Nanobody recognition of a Streptomyces carrier domain

The target is a carrier domain-containing protein from Streptomyces, possibly represented here by just one domain.

Target sequence: MTTGPLTGGTTEAGTTAADAAGPYPARIAELWSAALGTPVTAAGHDFFADGGDSFQAALATATVRREWGLEITVQLLIDHPVLREYAERVARLVDER

The site is largely helical, combining nonpolar side chains such as Phe48, Phe55, Ala58, Val74 and Ile78 with polar ones such as Ser54, Arg65, Gln75 and Asp79. The binder is a nanobody, and both chains are numbered sequentially rather than by an antibody scheme.

Starting nanobody: QVQLVESGGGVVQPGRSLRLSCAASGSISSFNIIGWYRQAPGKQRELVASIFVLPGRTNYADSVKGRFTISRDNSKNTMYLQMNSLKPEDTAVYYCYALRDYVTGPSDLGIEVYWGQGTQVTVSS

Computed backbone of the complex, before any changes:
């Protein structure tokens, strides 16, 4: 019954694209960190309030767009600037493909 | 093709005010983000203020909060920067900018950025 990254101490068992490469907060945090040039680790991190600017937002958006082949613009990040909420929107968009 | 033209720069004493204007040749309501950057001699260009066009939220660099106010008039396709309580460290060339990010197709990603030519602001002590 121990499974998944949310159940601590388990190895990743899923092999589906959504399970293995899905838009988890951790992966998006890595992509945001690259665009910002600073570490993003907290699910409550707000891209703009915590220092992100317009060009970093466009870069982060382009990177997320490319990672999952999504038709998103910087407007998604403007509307959902908190990492957890952004990741939930991205996950939904991946599922709807 | 959008052109941005700044005006309103000049030389002022510390503590005084200036109002910058940036007139666009096209609709500013079509952009995601509009605003102002500045560049002092020997420094990198830095954000001063911006507007997220939807929902109309304004953003400011910490160094200008409470002193500068960004605004716009969509009917004139013009944005403004009201600069109060000017300090010598505000001396820079000020550039307006506009950013539009759109998808025209699955493989055609359209990020467009337009810059004005800049207007000099000099605050001499």
């Amino acid at each position: 019954m121990t499974t998944g990254p949310l159940t601590g101490g388990t190895t990743e068992a899923g092999t589906t694209a959504a399970d293995a490469a899905g838009p988890y907060p951790a992966r998006i945090a890595e992509l945001w960190s690259a665009a910002l040039g600073t570490p993003v680790t907290a699910a409550g991190h707000d891209f703009f309030a915590d220092g992100g600017d317009s060009f970093q937002a466009a870069l982060a958006t382009a990177t997320v767009r490319r990672e999952w082949g999504l038709e998103i613009t910087v407007q998604l990040l403007i509307d959902h600037p908190v990492l957890r909420e952004y990741a939930e929107r991205v996950a939904r968009l991946v599922d709807e493909r | 093709q959008v052109q941005l033209v700044e005006s309103g720069g000049g030389v002022v004493q510390p503590g005084r005010s200036l109002r910058l204007s940036c007139a666009a040749s096209g609709s500013i309501s079509s952009f995601n983000i509009i605003g102002w950057y500045r560049q002092a001699p020997g420094k990198q260009r830095e954000l001063v203020a911006s507007i997220f066009v939807l929902p109309g939220r304004t953003n400011y660099a910490d160094s200008v909060k409470g002193r500068f106010t960004i605004s716009r008039d969509n009917s004139k396709n013009t944005m403004y920067l009201q600069m109060n309580s000017l300090k010598p460290e505000d001396t820079a060339v000020y550039y307006c900018y506009a950013l539009r990010d759109y998808v025209t197709g699955p493989s055609d990603l359209g990020i467009e950025v337009y810059w004005g030519q800049g207007t000099q602001v000099t605050v001499s002590s």

All structures and binding effects described here are computed, not measured. Each round makes substitutions in the current lead, the best design so far. They come in groups, so no outcome can be assigned to one alone.

Round 1 applies S50K+F52N+I111Q to the starting design. Binder Phe52 packs against target Phe48 and Ile78, while binder Ser50 and Ile111 only graze the site. Relative to the current lead, this variant is predicted to bind far worse. No reliable pose emerges; replacing two hydrophobic side chains with amides may remove needed packing.

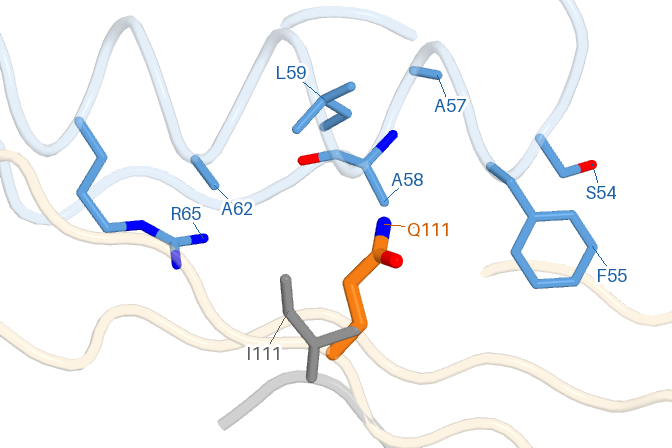
I111Q is overlaid on the earlier pose near target Ala58 and Ala62, with the old side chain gray, the new one orange and target residues blue. Throughout, dashed lines are the polar contacts of just the one model drawn; a bond that most other predictions lack is treated as absent in the text.

Round 2 tries I33D+L54R+P106V. Binder Ile33 rests on target Ser54 and Ile78, the backbone of binder Leu54 hydrogen-bonds to target Gln75, and binder Pro106 brushes target Glu71. So edited, the binder is expected to bind more strongly, and it becomes the lead. Asp33 hydrogen-bonds to target Ser54, as binder Tyr97 stops doing so. Arg54 keeps the backbone bond and adds a salt bridge to target Asp79, and Val106 meets target Gly69. The new polar pairings plausibly supply the gain.

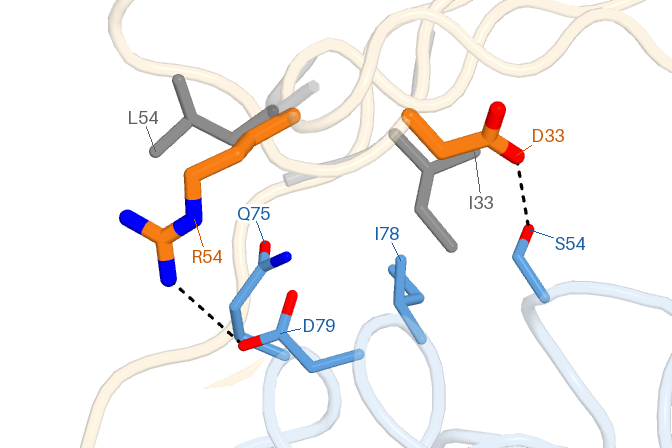
L54R and I33D are shown with target Ser54, Gln75, Ile78 and Asp79.

Round 3 makes D33Q+L109Y+I111V. Binder Asp33 bonds to target Ser54, while binder Leu109 and Ile111 lie on target Ala62 and Ala58, respectively. The set greatly weakens predicted binding. Gln33 keeps the bond and Tyr109 touches more of the helix, but Val111 pulls back and binder Asp101 loses its salt bridge to target Arg65. The contacts do not clearly explain so large a drop.

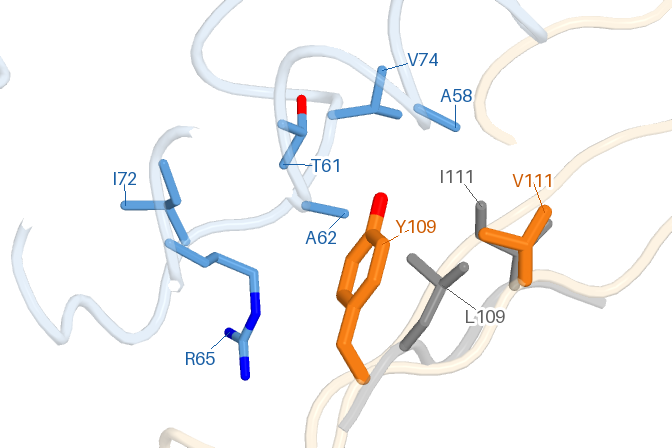
L109Y and I111V are shown with target Ala58, Thr61, Ala62 and Arg65.

Round 4 introduces F52W+P55L+Y97Q. Binder Phe52 covers target Phe48 and Ile78, while binder Pro55 and Tyr97 skim target Ile78 and Ser54. Against the lead, this variant is expected to bind much worse. It finds no dependable pose, perhaps because tryptophan is too bulky or the loop needs proline's rigidity.

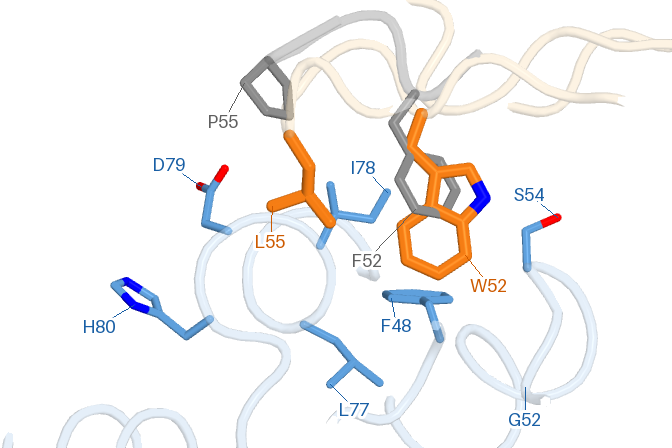
F52W and P55L are overlaid on the earlier pose beside target Phe48 and Ile78.

Round 5 tests D33E+D101E+V106L. Binder Asp33 bonds to target Ser54, and binder Val106 touches target Gly69. Binder Asp101 pairs with target Arg65, packs on target Thr73 and Val74, and bonds to the Val74 backbone. With these changes, the binder is predicted to bind far less strongly. The longer acids keep their hydrogen bonds, but the salt bridge goes, Leu106 has no steady partner, and binder Asn32 loses target Val74 and Gln75. The extra length may displace neighboring residues.

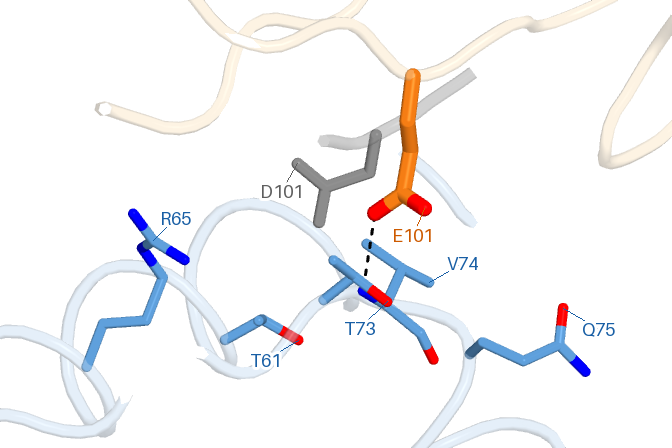
D101E is shown with target Arg65, Thr73, Val74 and Gln75.

Round 6 brings Y97F+G105K+L109W. Binder Tyr97 and Gly105 hardly reach the target, and binder Leu109 sits on target Ala62. The combination improves predicted binding and is carried forward. Phe97 packs on target Phe55, Trp109 spreads over target Ala58, Ala62 and Arg65, and Lys105 makes no lasting contact. Alanines leave room on a helix face for a broad ring, and this packing seems to outweigh the loss of binder Asp101's salt bridge.

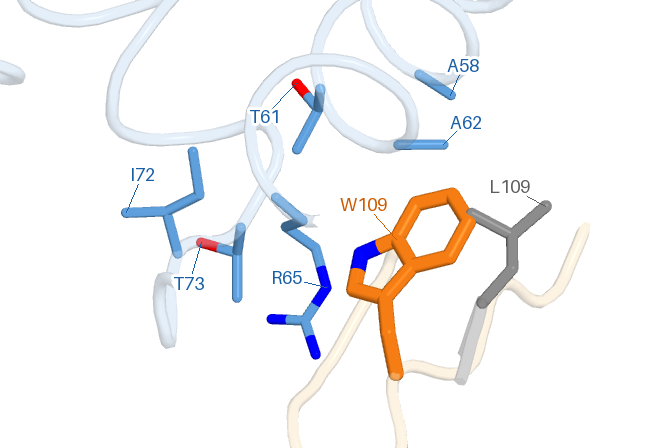
L109W is shown with target Ala58, Thr61, Ala62 and Arg65.

Round 7 makes D33Q+P55T+V103F. Binder Asp33 bonds to target Ser54, binder Pro55 grazes target Ile78, and binder Val103 leans on target Glu71. Compared with the lead, this design is predicted to bind far worse. With no trustworthy pose the cause is unclear, although Gln33 also features in round 3.

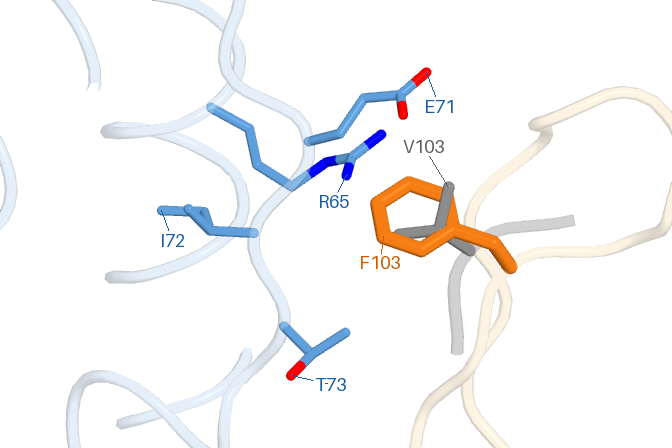
V103F is shown with target Arg65, Glu71, Ile72 and Thr73.

Round 8 tries D33L+R54L+F97Y. Binder Asp33, Arg54 and Phe97 engage target Ser54, Asp79 and Phe55, respectively. Edited this way, the binder is expected to bind much less strongly. Leu33 gains nonpolar contacts and Tyr97 takes over the bond to target Ser54, but the salt bridge to target Asp79 disappears, as does one between binder Arg57 and target Asp46. The added packing apparently cannot replace those charge pairs.

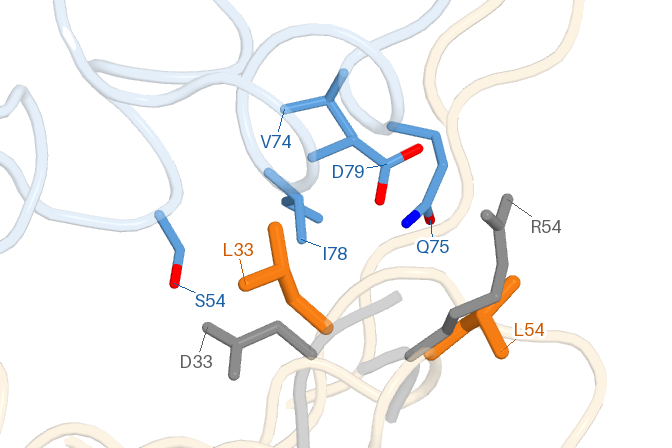
R54L and D33L are shown with target Ser54, Val74, Ile78 and Asp79.

Round 9 applies N32I+F52M+V103I. Binder Asn32 touches target Val74 and hydrogen-bonds to Gln75; binder Phe52 lies on target Phe48 and Ile78, and binder Val103 on target Glu71. The substitutions weaken predicted binding. Ile32 trades the hydrogen bond for contact with target Ile78, Met52 keeps the same partners, and Ile103 adds target Thr73. The missing bond or the missing ring could be responsible.

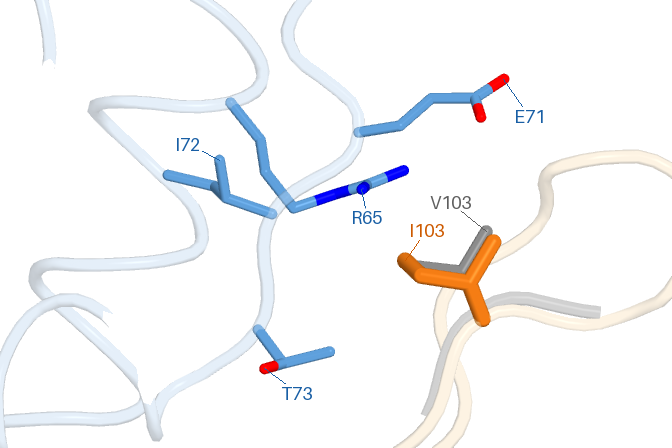
V103I is shown with target Arg65, Glu71 and Thr73.

Round 10 tests L99F+V106Y+W109Y. Binder Leu99 packs on target Ser54 and Phe55, binder Val106 has no steady partner, and binder Trp109 covers target Ala58, Ala62 and Arg65. Relative to the lead, this variant is predicted to bind better, and it takes over. Phe99 extends to target Ala58 and Tyr109 adds target Thr61, while Tyr106 stays free. Fuller coverage of the helix is a likely reason, though round 3 shows that Tyr109 does not guarantee a gain.

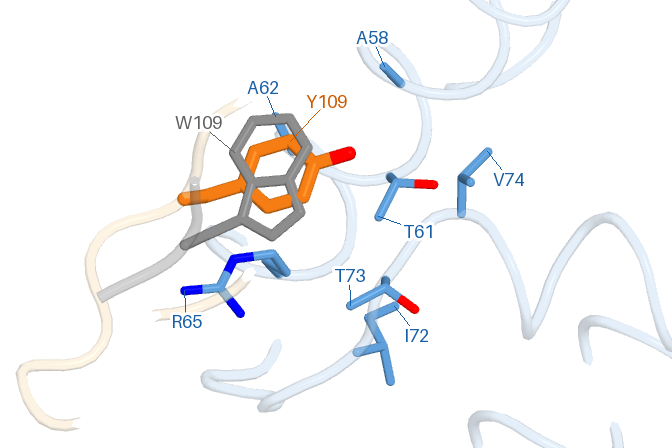
W109Y is shown with target Ala58, Thr61, Ala62 and Arg65.

Round 11 introduces R54I+F99W+V113S. Binder Arg54 pairs with target Asp79, while binder Phe99 and Val113 both pack on target Phe55. So changed, the binder is predicted to bind less strongly. Trp99 also reaches target Val74 and Ser113 still touches target Phe55, but the salt bridges to target Asp79 and Asp46 vanish, which may account for the decline.

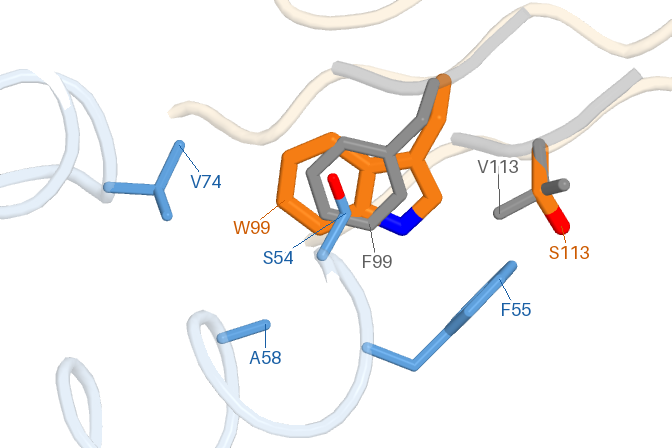
F99W and V113S are shown with target Ser54, Phe55, Ala58 and Val74.

Round 12 makes D33E+N59A+S107P. Binder Asp33 bonds to target Ser54, binder Asn59 brushes target Phe48, and binder Ser107 hydrogen-bonds to target Glu71 and, through its backbone, to Arg65. The set weakens computed binding. Glu33 keeps its bond but packs less, and Ala59 loses touch. Pro107, with neither a hydroxyl nor a backbone NH, forfeits both bonds, a plausible cost.

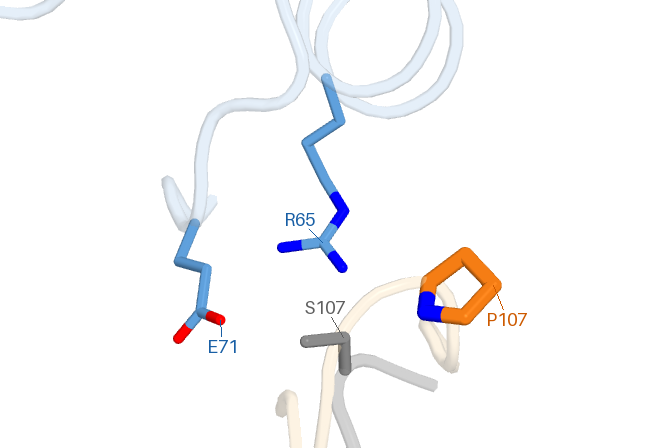
S107P is shown with target Arg65 and Glu71.

Round 13 tries D33I+F99L+S107G. Binder Asp33 bonds to target Ser54, binder Phe99 spans target Ser54, Phe55 and Ala58, and binder Ser107 holds target Arg65 and Glu71. Against the lead, this variant is expected to bind worse. Ile33 offers only packing, Leu99 retreats to target Ser54, and Gly107 keeps just the backbone bond. Each gives something up, and the losses may accumulate.

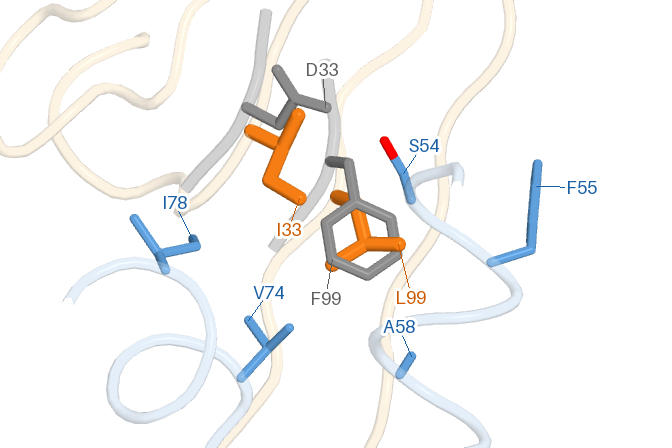
F99L and D33I are shown with target Ser54, Phe55, Ala58 and Ile78.

Round 14 brings N59Y+D101F+V103P. Binder Asn59 grazes target Phe48, binder Asp101 bonds to the backbone of target Val74, and binder Val103 now rests on target Arg65. With these substitutions, the binder is expected to bind far less strongly. No convincing pose appears. A phenyl ring cannot replace a carboxylate as a backbone partner, and proline may distort CDR3.

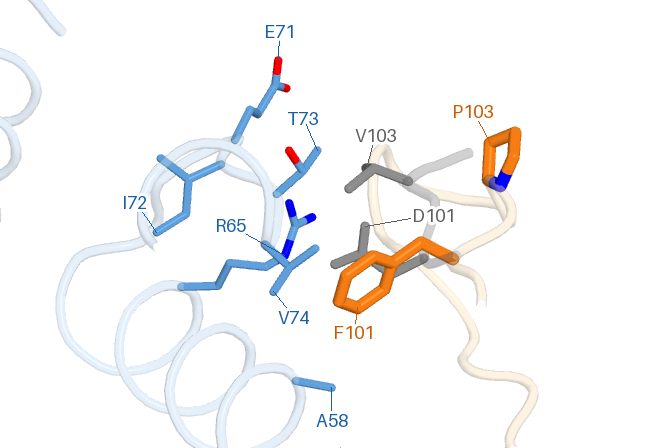
D101F and V103P are shown with target Arg65, Thr73 and Val74.

Round 15 applies F52I+R54Y+Y109W. Binder Phe52 packs on target Phe48 and Ile78, binder Arg54 holds target Gln75 and Asp79, and binder Tyr109 lies along the helix from target Ala58 to Arg65. The combination sharply weakens predicted binding. Ile52 and Trp109 keep the same partners, but Tyr54 loses both the salt bridge and the backbone bond, suggesting a loosened CDR2.

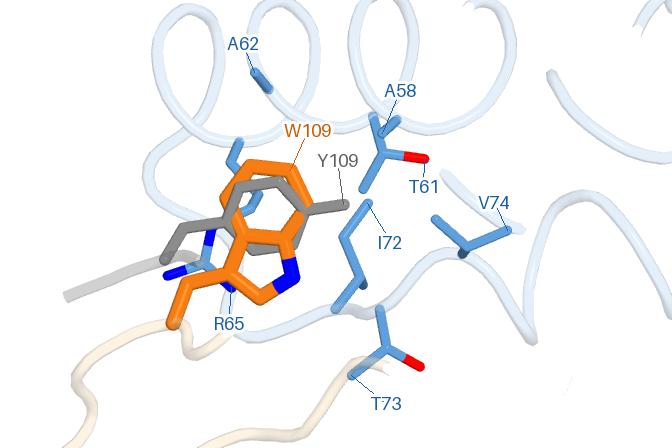
Y109W is shown with target Ala58, Thr61, Ala62 and Arg65.

Round 16 tests F52L+R54Q+D101E. Binder Phe52, Arg54 and Asp101 engage target Phe48, Asp79 and Val74, respectively. Relative to the lead, this design is predicted to bind much worse. Leu52 still packs and Glu101 adds hydrogen bonds to target Thr73 and Gln75, but neutral Gln54 forms no salt bridge and binder Arg57 leaves target Phe48. The extra bonds apparently do not compensate.

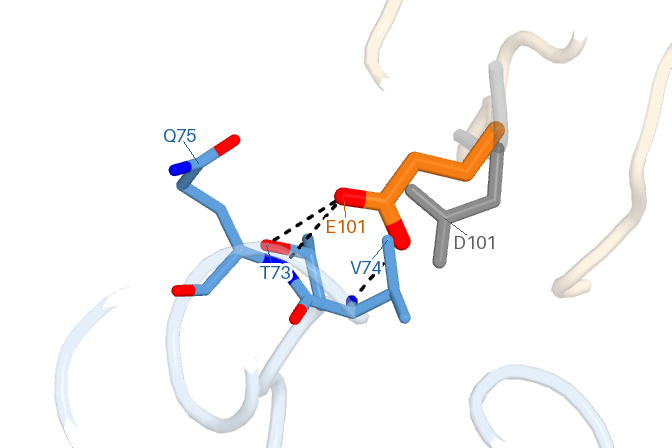
D101E is shown with target Thr73, Val74 and Gln75.

Round 17 makes F52Y+D101A+Y109W. Binder Phe52 sits on target Phe48 and Ile78, binder Asp101 bonds to the target Val74 backbone, and binder Tyr109 covers the helix around target Ala62. Edited thus, the binder is predicted to bind far less strongly. There is no reliable pose. Alanine removes a polar anchor, and tyrosine may push a hydroxyl into a nonpolar patch.

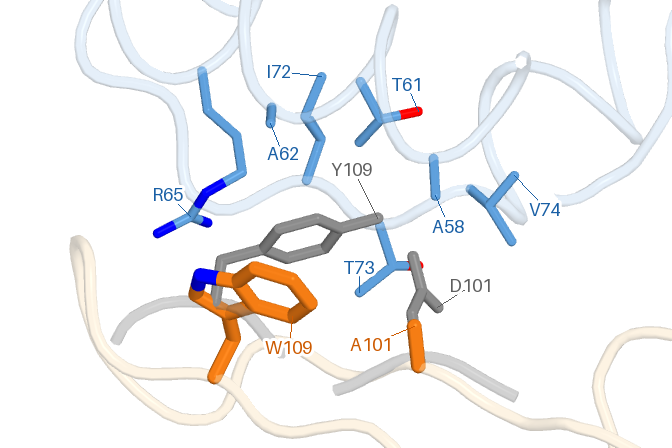
Y109W and D101A are overlaid on the earlier pose near target Ala62, Arg65 and Val74.

The best design is that of round 10, which differs from the start by I33D+L54R+Y97F+L99F+G105K+P106Y+L109Y. It has a confidently modelled interface and is predicted to bind far better than the starting nanobody.

Final sequence: QVQLVESGGGVVQPGRSLRLSCAASGSISSFNDIGWYRQAPGKQRELVASIFVRPGRTNYADSVKGRFTISRDNSKNTMYLQMNSLKPEDTAVYYCFAFRDYVTKYSDYGIEVYWGQGTQVTVSS

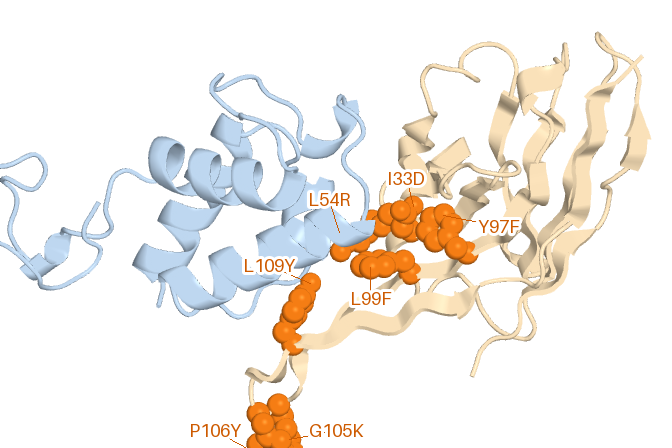
The whole final complex is shown with the target pale blue, the binder pale orange and side chains that differ from the start as orange spheres.

For this target, the predictions favor aromatic packing bordered by well-fitted polar contacts. Binder Phe52 covers target Phe48 and Ile78. Binder Tyr37, Phe99, Ile111, Val113 and Trp115 surround target Phe55, and a broad ring at binder position 109 lies across target Ala58 to Arg65. Short acids suit binder positions 33 and 101, facing target Ser54 and the Val74 backbone. Binder Arg54 and Arg57 pair with target Asp79 and Asp46, while binder Asn32 and Ser107 hydrogen-bond to target Gln75 and Glu71.

The predictions argue against lengthening either acid, removing the charge at binder position 54, or replacing binder Phe52, even with another aromatic residue. Every variant that does so fares worse in the models, although always alongside other substitutions.